How does a small protein grip a surface where oily side chains lie among charged ones? This site on an Actinomycetes NTP pyrophosphatase (a non-canonical NTP hydrolase) presents leucines and aromatic rings, a lysine, and many acidic groups across its helices and connecting loop. A binder has to cover the nonpolar surface while compensating any polar group it takes away from water.

Target sequence: MDIEELSERLEKISVRYGELLDFERDADWFLLKLQEELGELTQAYLQHTGRARTKGQTAEQIRDTLHQEFADVFCQLLLLARQHNVDLPGEIERKWLVREV

Starting sequence of the 94-residue minibinder: MLEEQRRVLREAERLLDSGDLGEADAREALYAAADVIAAVMRDLGQSLMGIYVRLQARRKIRNLDYGDRAAVKDLLRRRFNAVSYAESVVRASQ

Predicted starting complex, target first:
């Protein structure tokens, strides 16, 4: 699945979510929502590394939660980038992949 | 928790269906809906979503022309539906 196709599919899901909650995704919401998801990832990381309470979850459940939070952060970043018309593959090529030997 | 707000919403929906919903009752119901949605989103770990829904609702309530009966009815129906949807998402996550 390429990033552009994924971004389009995520946008459709996010638009419908806003419609169902009668909620407008304004420009600031995308950035603030990304920050919230990063905070959830941080919490899951602290649980995984033993720095936060686990509330009776198994090590596997904690790991699964951590993996899910990575997906949430990534999806929300794609939505924010889409709002700014960022060509993520192109920017990644220009800033990172150009360094490959 | 939230039982009073849910009672307010149920009564407002009944009054709206019968054509008896006054402005004060409509305002109370709109604030109650925002509070329920916000609390439900917080319970799902989506506190920012709840904050935004609550803030946007408060702005819409302040700007609502209560003399425009169609607009009031439309906003209330969307908010009733949003409450139901939010609660269904909680149930699906359990």
């Amino acid at each position: 699945m390429d990033i552009e196709e994924l971004s389009e599919r995520l946008e459709k899901i996010s638009v419908r979510y806003g419609e169902l909650l009668d909620f407008e995704r304004d420009a600031d919401w995308f950035l603030l929502k990304l920050q919230e998801e990063l905070g959830e990832l941080t919490q899951a990381y602290l649980q995984h590394t033993g720095r936060a309470r686990t509330k009776g979850q198994t090590a596997e459940q904690i790991r699964d939660t951590l993996h899910q939070e990575f997906a949430d952060v990534f999806c929300q970043l794609l939505l924010l980038a889409r709002q700014h018309n960022v060509d993520l593959p192109g920017e990644i090529e220009r800033k990172w992949l150009v360094r490959e030997v | 928790m939230l039982e009073e707000q849910r009672r307010v919403l149920r009564e407002a929906e009944r009054l709206l269906d019968s054509g008896d919903l006054g402005e004060a009752d409509a305002r109370e119901a709109l604030y109650a809906a925002a509070d329920v949605i916000a609390a439900v989103m917080r319970d799902l770990g989506q506190s920012l979503m709840g904050i935004y829904v609550r803030l946007q609702a408060r702005r819409k309530i302040r700007n609502l022309d209560y003399g425009d009966r169609a607009a009031v009815k439309d906003l209330l129906r969307r908010r009733f539906n949003a409450v139901s949807y939010a609660e269904s998402v909680v149930r699906a996550s359990q």

The structures here are computed, and every effect on binding is a prediction drawn from them, not a measurement.

At the start, binder helix 3 lies against target F23 and W29, the loop before it reaches target Y17, and helices 2 and 4 meet target L21. Each step mutates the parent, meaning the best design so far. Residues belong to the binder unless assigned to the target.

## Step 1: Q46N/R79F

What does Q46N/R79F do, shortening a loop amide and putting a ring on helix 4?

Prediction: The variant scores level with the parent, which stays. N46 keeps the hydrogen bond to target Y17 and adds one to target K33. F79 still rests against target D22 but lacks arginine's salt bridge and backbone hydrogen bond, while K60 picks up a bond to that backbone. Gains and losses may cancel.

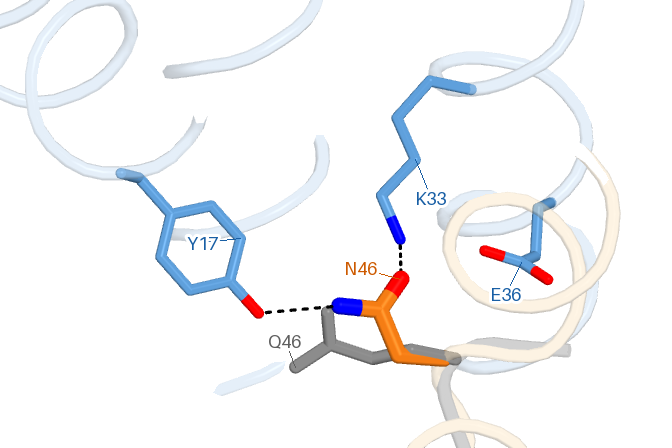
Q46N beside target Y17, K33 and E36, with the old side chain gray, the new one orange and target residues blue. Only one of the repeated predictions is pictured each time, with dashes for its possible hydrogen bonds; the text counts only contacts that most of the models share.

## Step 2: Y52A/K60Q

How does helix 3 fare with Y52A/K60Q, which removes a ring and a charge?

Prediction: The modelled interface deteriorates, so the parent is kept. Y52 spans target F23, W29 and L32, whereas alanine reaches only the first. Q60 gives up the salt bridge to target D22. Either loss could be responsible.

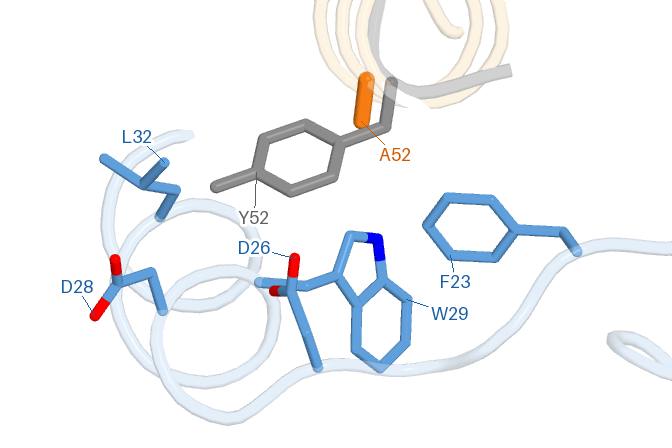
Y52A with target F23, W29 and L32.

## Step 3: Q56R

What if Q56R adds a positive charge to helix 3?

Prediction: Predicted affinity is about unchanged, and Q56 stays. Glutamine lies against target F23 and E24 and hydrogen-bonds to the latter's backbone. Arginine trades these contacts for a salt bridge to target D26, while M49 shifts and M41 leaves target L21. The new charge pair seems only to repay what is lost.

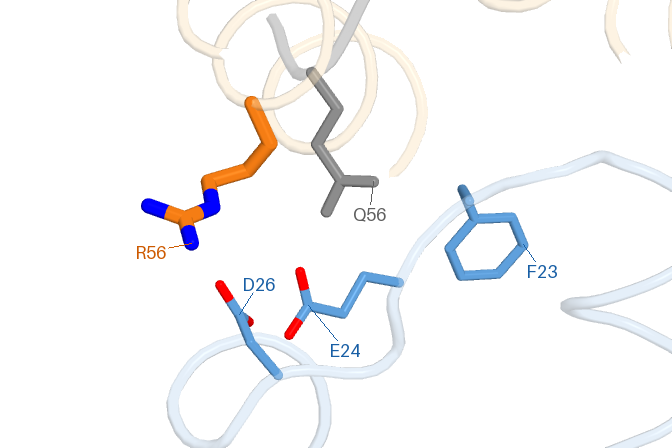
Q56R near target F23, E24 and D26.

## Step 4: I37T/Q46R

What follows from I37T/Q46R, with threonine in helix 2 and arginine in the loop?

Prediction: Predicted affinity increases, and this variant becomes the parent. Position 37 only grazes target L21, before and after. R46 drops the hydrogen bond to target Y17 and sits at the fringe of target E36, where its charge may suit the acidic surroundings.

Helix 3 also adjusts. L48 meets target W29, V53 meets target L21, and Y52 leaves target L32 while bonding to the backbone of target W29. R79 loses its backbone bond to target D22. Neither mutation can be credited alone.

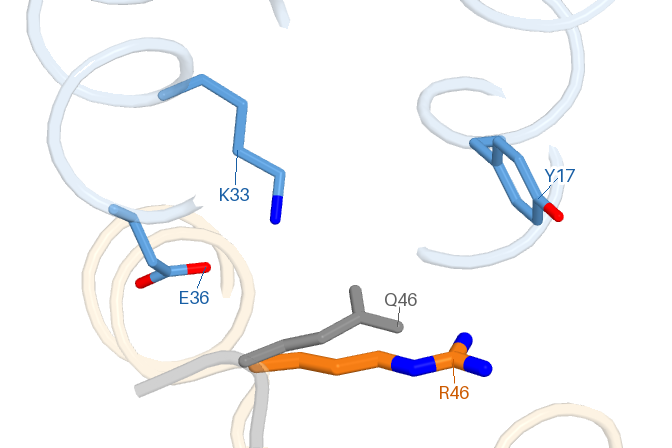
Q46R with target Y17, K33 and E36.

## Step 5: R46K/Q56W

How does R46K/Q56W compare, exchanging one loop cation for another and enlarging a helix 3 side chain?

Prediction: It scores below the parent and is set aside. Lysine, like arginine, only brushes target E36. W56 covers target F23 and E24 but lacks glutamine's backbone hydrogen bond, and V53 loses contact with target F23. The bulky ring may disturb that packing, though the lysine could contribute too.

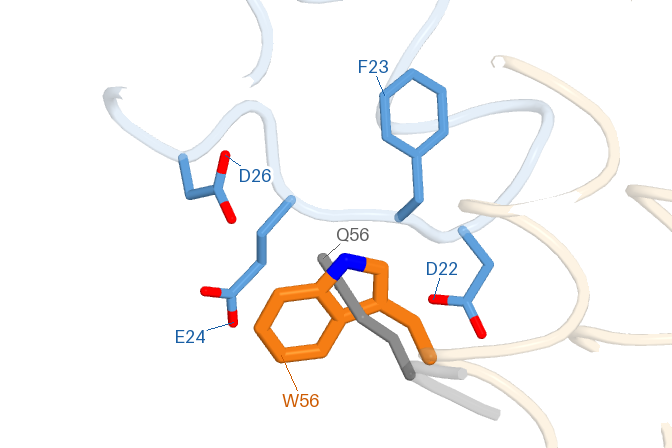
Q56W beside target D22, F23, E24 and D26.

## Step 6: G45A

What happens when G45A adds a methyl group to the loop?

Prediction: Predicted affinity decreases sharply, so glycine stays. G45 has only marginal contact with target E36 and E40, yet the alanine variant cannot be placed reliably on the target. Contacts do not explain this. Glycine allows backbone angles that other residues resist, and the turn into helix 3 may need them.

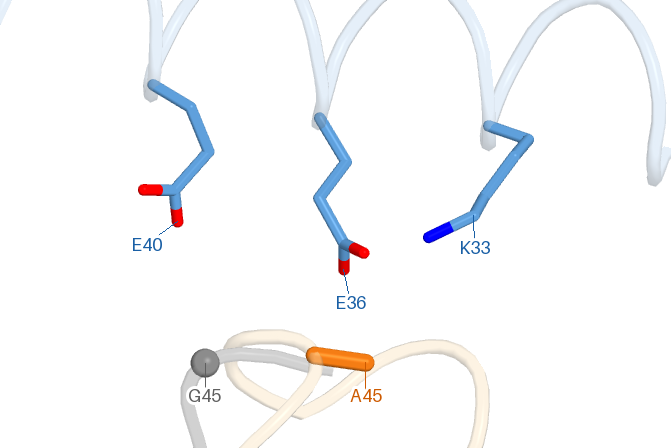
G45A laid onto the parent's pose, near target K33, E36 and E40.

## Step 7: S47R/V53M

What do the longer helix 3 side chains of S47R/V53M bring?

Prediction: The pair is predicted to diminish binding greatly and is dropped. In the parent, S47 makes a backbone hydrogen bond with target E36, and V53 nestles against target L21 and F23. The variant has no dependable binding arrangement, so crowding at either position is only a possibility.

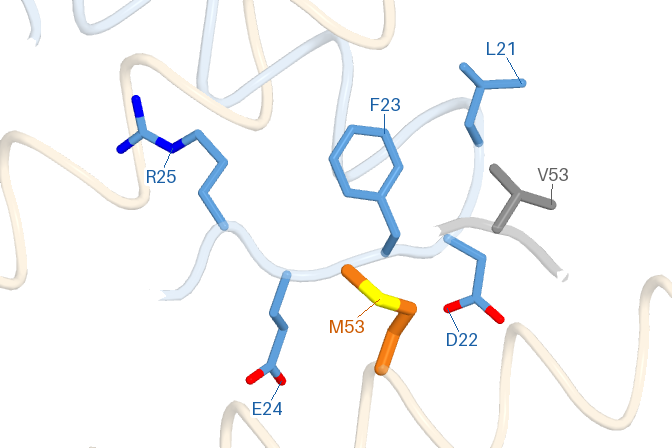
V53M superimposed on the parent's pose, with target L21 through R25.

## Step 8: G45K/Y52T

Where does G45K/Y52T rank, with lysine in the loop and threonine on helix 3?

Prediction: It scores far below the parent, which is retained. The parent's Y52 lies against target F23, D26 and W29, hydrogen-bonding to the aspartate and to the tryptophan's backbone. Threonine is probably too short for that, but the variant's placement is uncertain, and losing G45 could suffice.

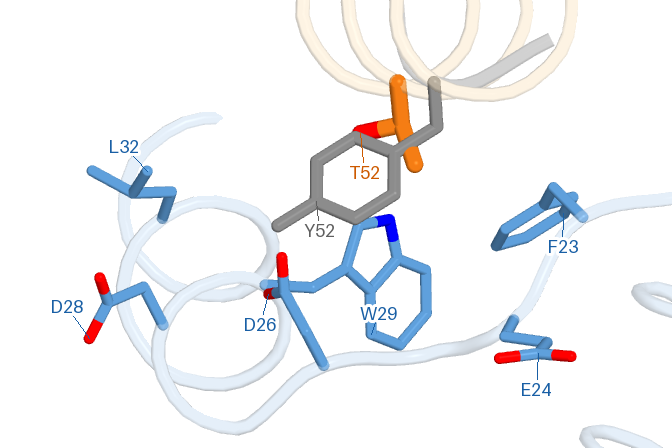
Y52T among target F23, D26, W29 and L32.

## Step 9: G45N/Y52N

And if G45N/Y52N puts asparagine at both positions?

Prediction: Predicted affinity again decreases steeply, and the parent stands. No trustworthy complex emerges. Asparagine can often replace glycine in turns, but any such ability is obscured here by the removal of the ring that covers target F23 and W29.

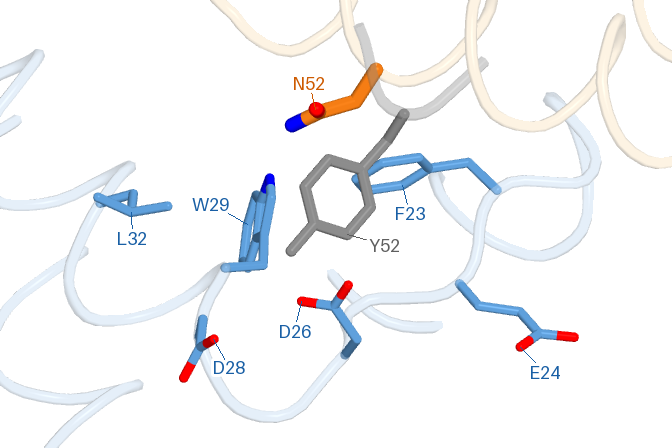
Y52N with target F23, D26, W29 and L32.

## Step 10: G45S

How does the loop respond to a small polar residue alone, G45S?

Prediction: The modelled interface deteriorates severely, so G45 remains. Serine could in principle hydrogen-bond to target E36 or E40, but the binder finds no convincing position. Together with alanine, this suggests that even a small side chain upsets the loop.

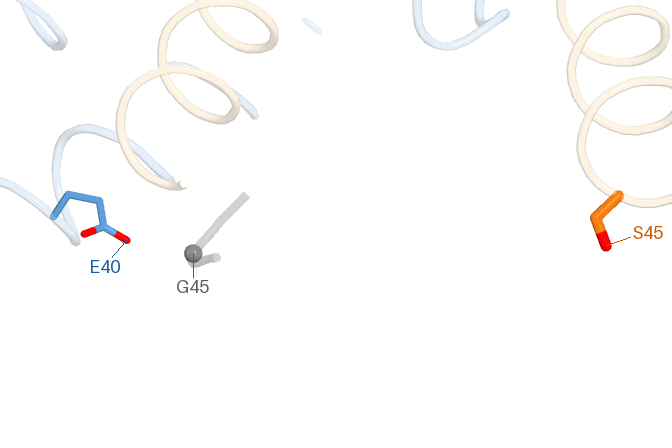
G45S overlaid on the parent's pose, beside target E40.

## Step 11: Q56I/N81D

What is the effect of Q56I/N81D, a branched hydrocarbon on helix 3 and an acid on helix 4?

Prediction: The variant scores far below the parent and is discarded. Its docking is unreliable, so explanations are tentative. Isoleucine's side chain cannot reproduce the Q56 hydrogen bond to the backbone of target E24. N81 only skims target L20, but aspartate there brings negative charge toward an acidic site.

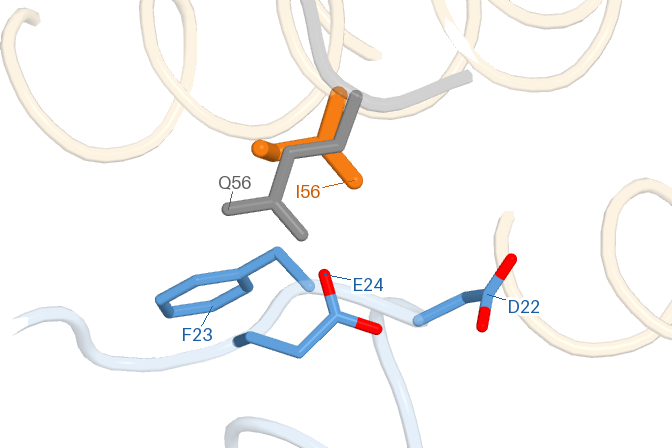
Q56I near target D22, F23 and E24.

## Step 12: S47R

What does S47R do on its own, at the start of helix 3?

Prediction: It is predicted to diminish binding heavily, and serine is kept. No reliable complex remains in which to look for the backbone bond with target E36. Serine often caps the start of a helix, and arginine may disrupt that geometry. This mutation is enough to account for step 7, leaving the effect of V53M unknown.

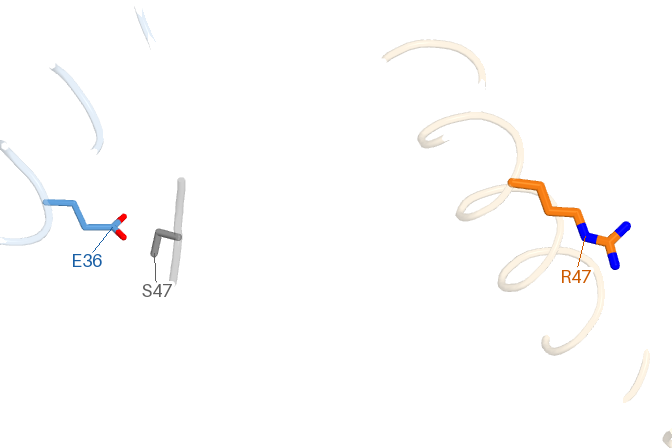
S47R laid onto the parent's pose, next to target E36.

## Step 13: M49D

What happens when M49D turns an oily helix 3 residue into an acid?

Prediction: The modelled interface improves greatly, giving a new parent. Methionine offers only packing against target Y17, F23 and W29. Aspartate hydrogen-bonds to target Y17 and W29, forms a salt bridge with target K33, and still touches target F23. Nearby, M41 gains target Y17 and V53 loses target L21.

Taking a carboxylate out of water is costly, but here a tyrosine hydroxyl, a tryptophan NH and a lysine charge appear to repay it. An aromatic pocket can have polar needs.

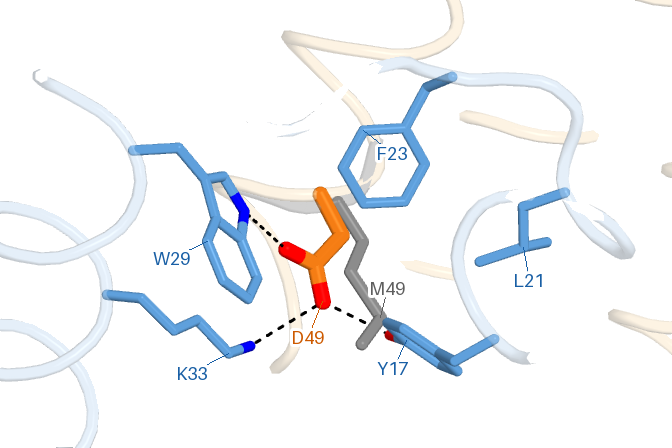
M49D among target Y17, L21, F23, W29 and K33.

## Step 14: R79N/Y85L

How do the smaller helix 4 side chains of R79N/Y85L perform?

Prediction: Predicted affinity decreases by a wide margin, and neither is kept. N79 loses arginine's packing and salt bridge with target D22. L85 holds target L20 and L21 but no longer reaches target Y17, which M41 also leaves. Since step 1 tolerates losing that salt bridge, Y85L may matter more, although phenylalanine there preserves packing that asparagine does not.

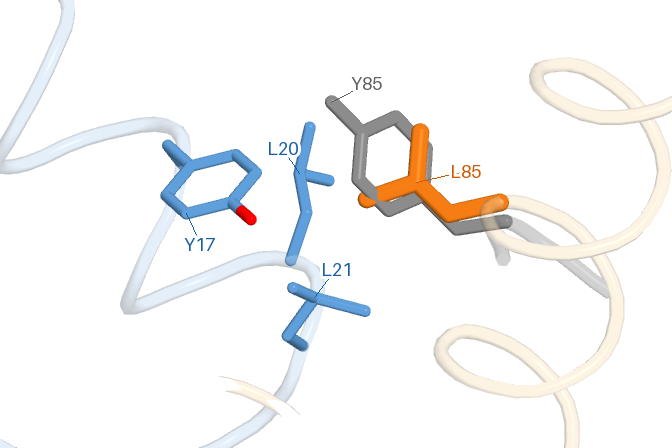
Y85L with target Y17, L20 and L21.

## Step 15: M41L

Does M41L, a branched replacement in helix 2, change the ranking?

Prediction: The two designs score about alike, so the parent keeps methionine. Leucine retains contact with target L21 and gives up target Y17, suggesting that the latter contact adds little from this position.

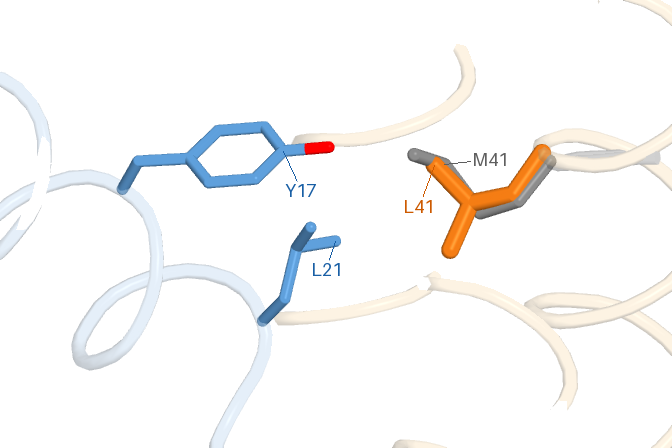
M41L beside target Y17 and L21.

## Step 16: Y52I/R78Y

What comes of Y52I/R78Y, which takes a ring from helix 3 and adds one to helix 4?

Prediction: The modelled interface deteriorates drastically, and the parent continues. The variant has no credible placement. Isoleucine cannot supply tyrosine's side-chain hydrogen bonding near target D26 and W29, and Y78 cannot form arginine's salt bridge with target D22. Both losses may contribute.

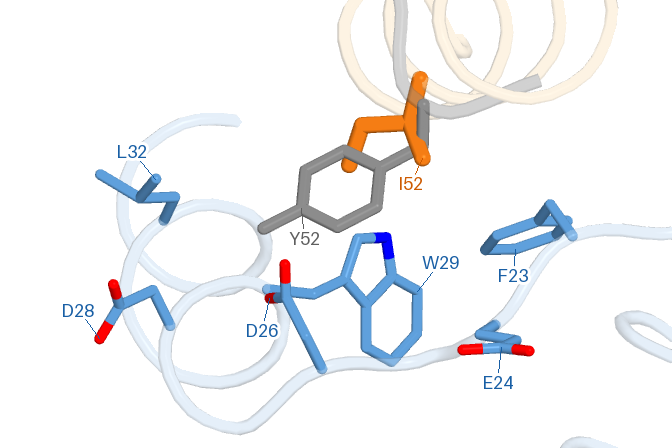
Y52I near target F23, D26, W29 and L32.

## Step 17: S47G/D49M

How does S47G/D49M fare, opening helix 3 with glycine and restoring methionine?

Prediction: It scores below the parent and is not carried forward. G47 preserves the backbone bond with target E36. M49 settles against target L21, F23 and W29, but aspartate's hydrogen bonds and its salt bridge to target K33 disappear. Step 13 points to that loss as the likely cause, though glycine's share is not isolated.

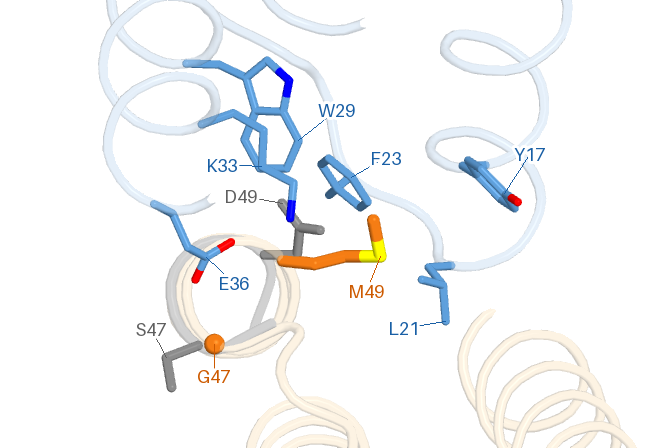
S47G/D49M with target Y17, F23, W29, K33 and E36.

## Step 18: M41L/V89L

What does M41L/V89L do, placing leucines in helices 2 and 4?

Prediction: The pair is predicted to boost binding and is adopted. L41 again keeps target L21 and releases target Y17. L89 just reaches that tyrosine, whereas valine has no lasting target contact, and R46 gains a hydrogen bond to it. Because M41L alone is neutral, the gain seems to come from V89L, by itself or together with L41.

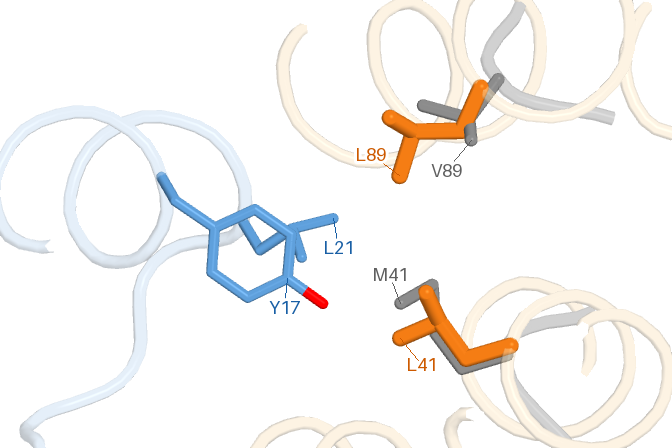
M41L/V89L beside target Y17 and L21.

## What this target wants

The best design of the series carries I37T/M41L/Q46R/M49D/V89L. It scores far above the start, and its interface is modelled with confidence.

Final sequence: MLEEQRRVLREAERLLDSGDLGEADAREALYAAADVTAAVLRDLGRSLDGIYVRLQARRKIRNLDYGDRAAVKDLLRRRFNAVSYAESLVRASQ

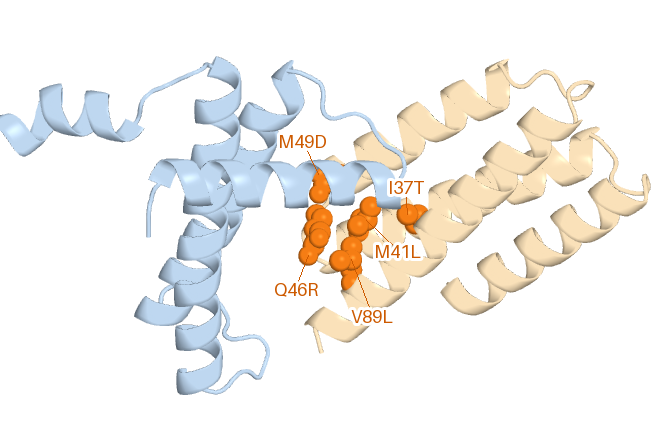
The whole final complex, with the target pale blue, the binder pale orange and side chains that differ from the start as orange spheres.

The predictions favor a helix 3 that combines packing with well-placed polar groups. The clearest preference is aspartate over methionine at 49, facing target Y17, W29 and K33. Tyrosine at 52 supplies both a ring and hydrogen bonds, although its replacements all come paired with other mutations. L48 and V53 provide nonpolar cover, and position 56 accepts glutamine or arginine for the target's acidic loop.

Around this core, the favored design sets K60, R78 and R79 against target D22, and covers the target's Y17, L20 and L21 patch with L41, A82 and Y85, flanked by R46 and L89. The predictions argue against any side chain at 45, against arginine in place of S47 and, less certainly, against shrinking Y52 or Y85 or making position 56 hydrophobic.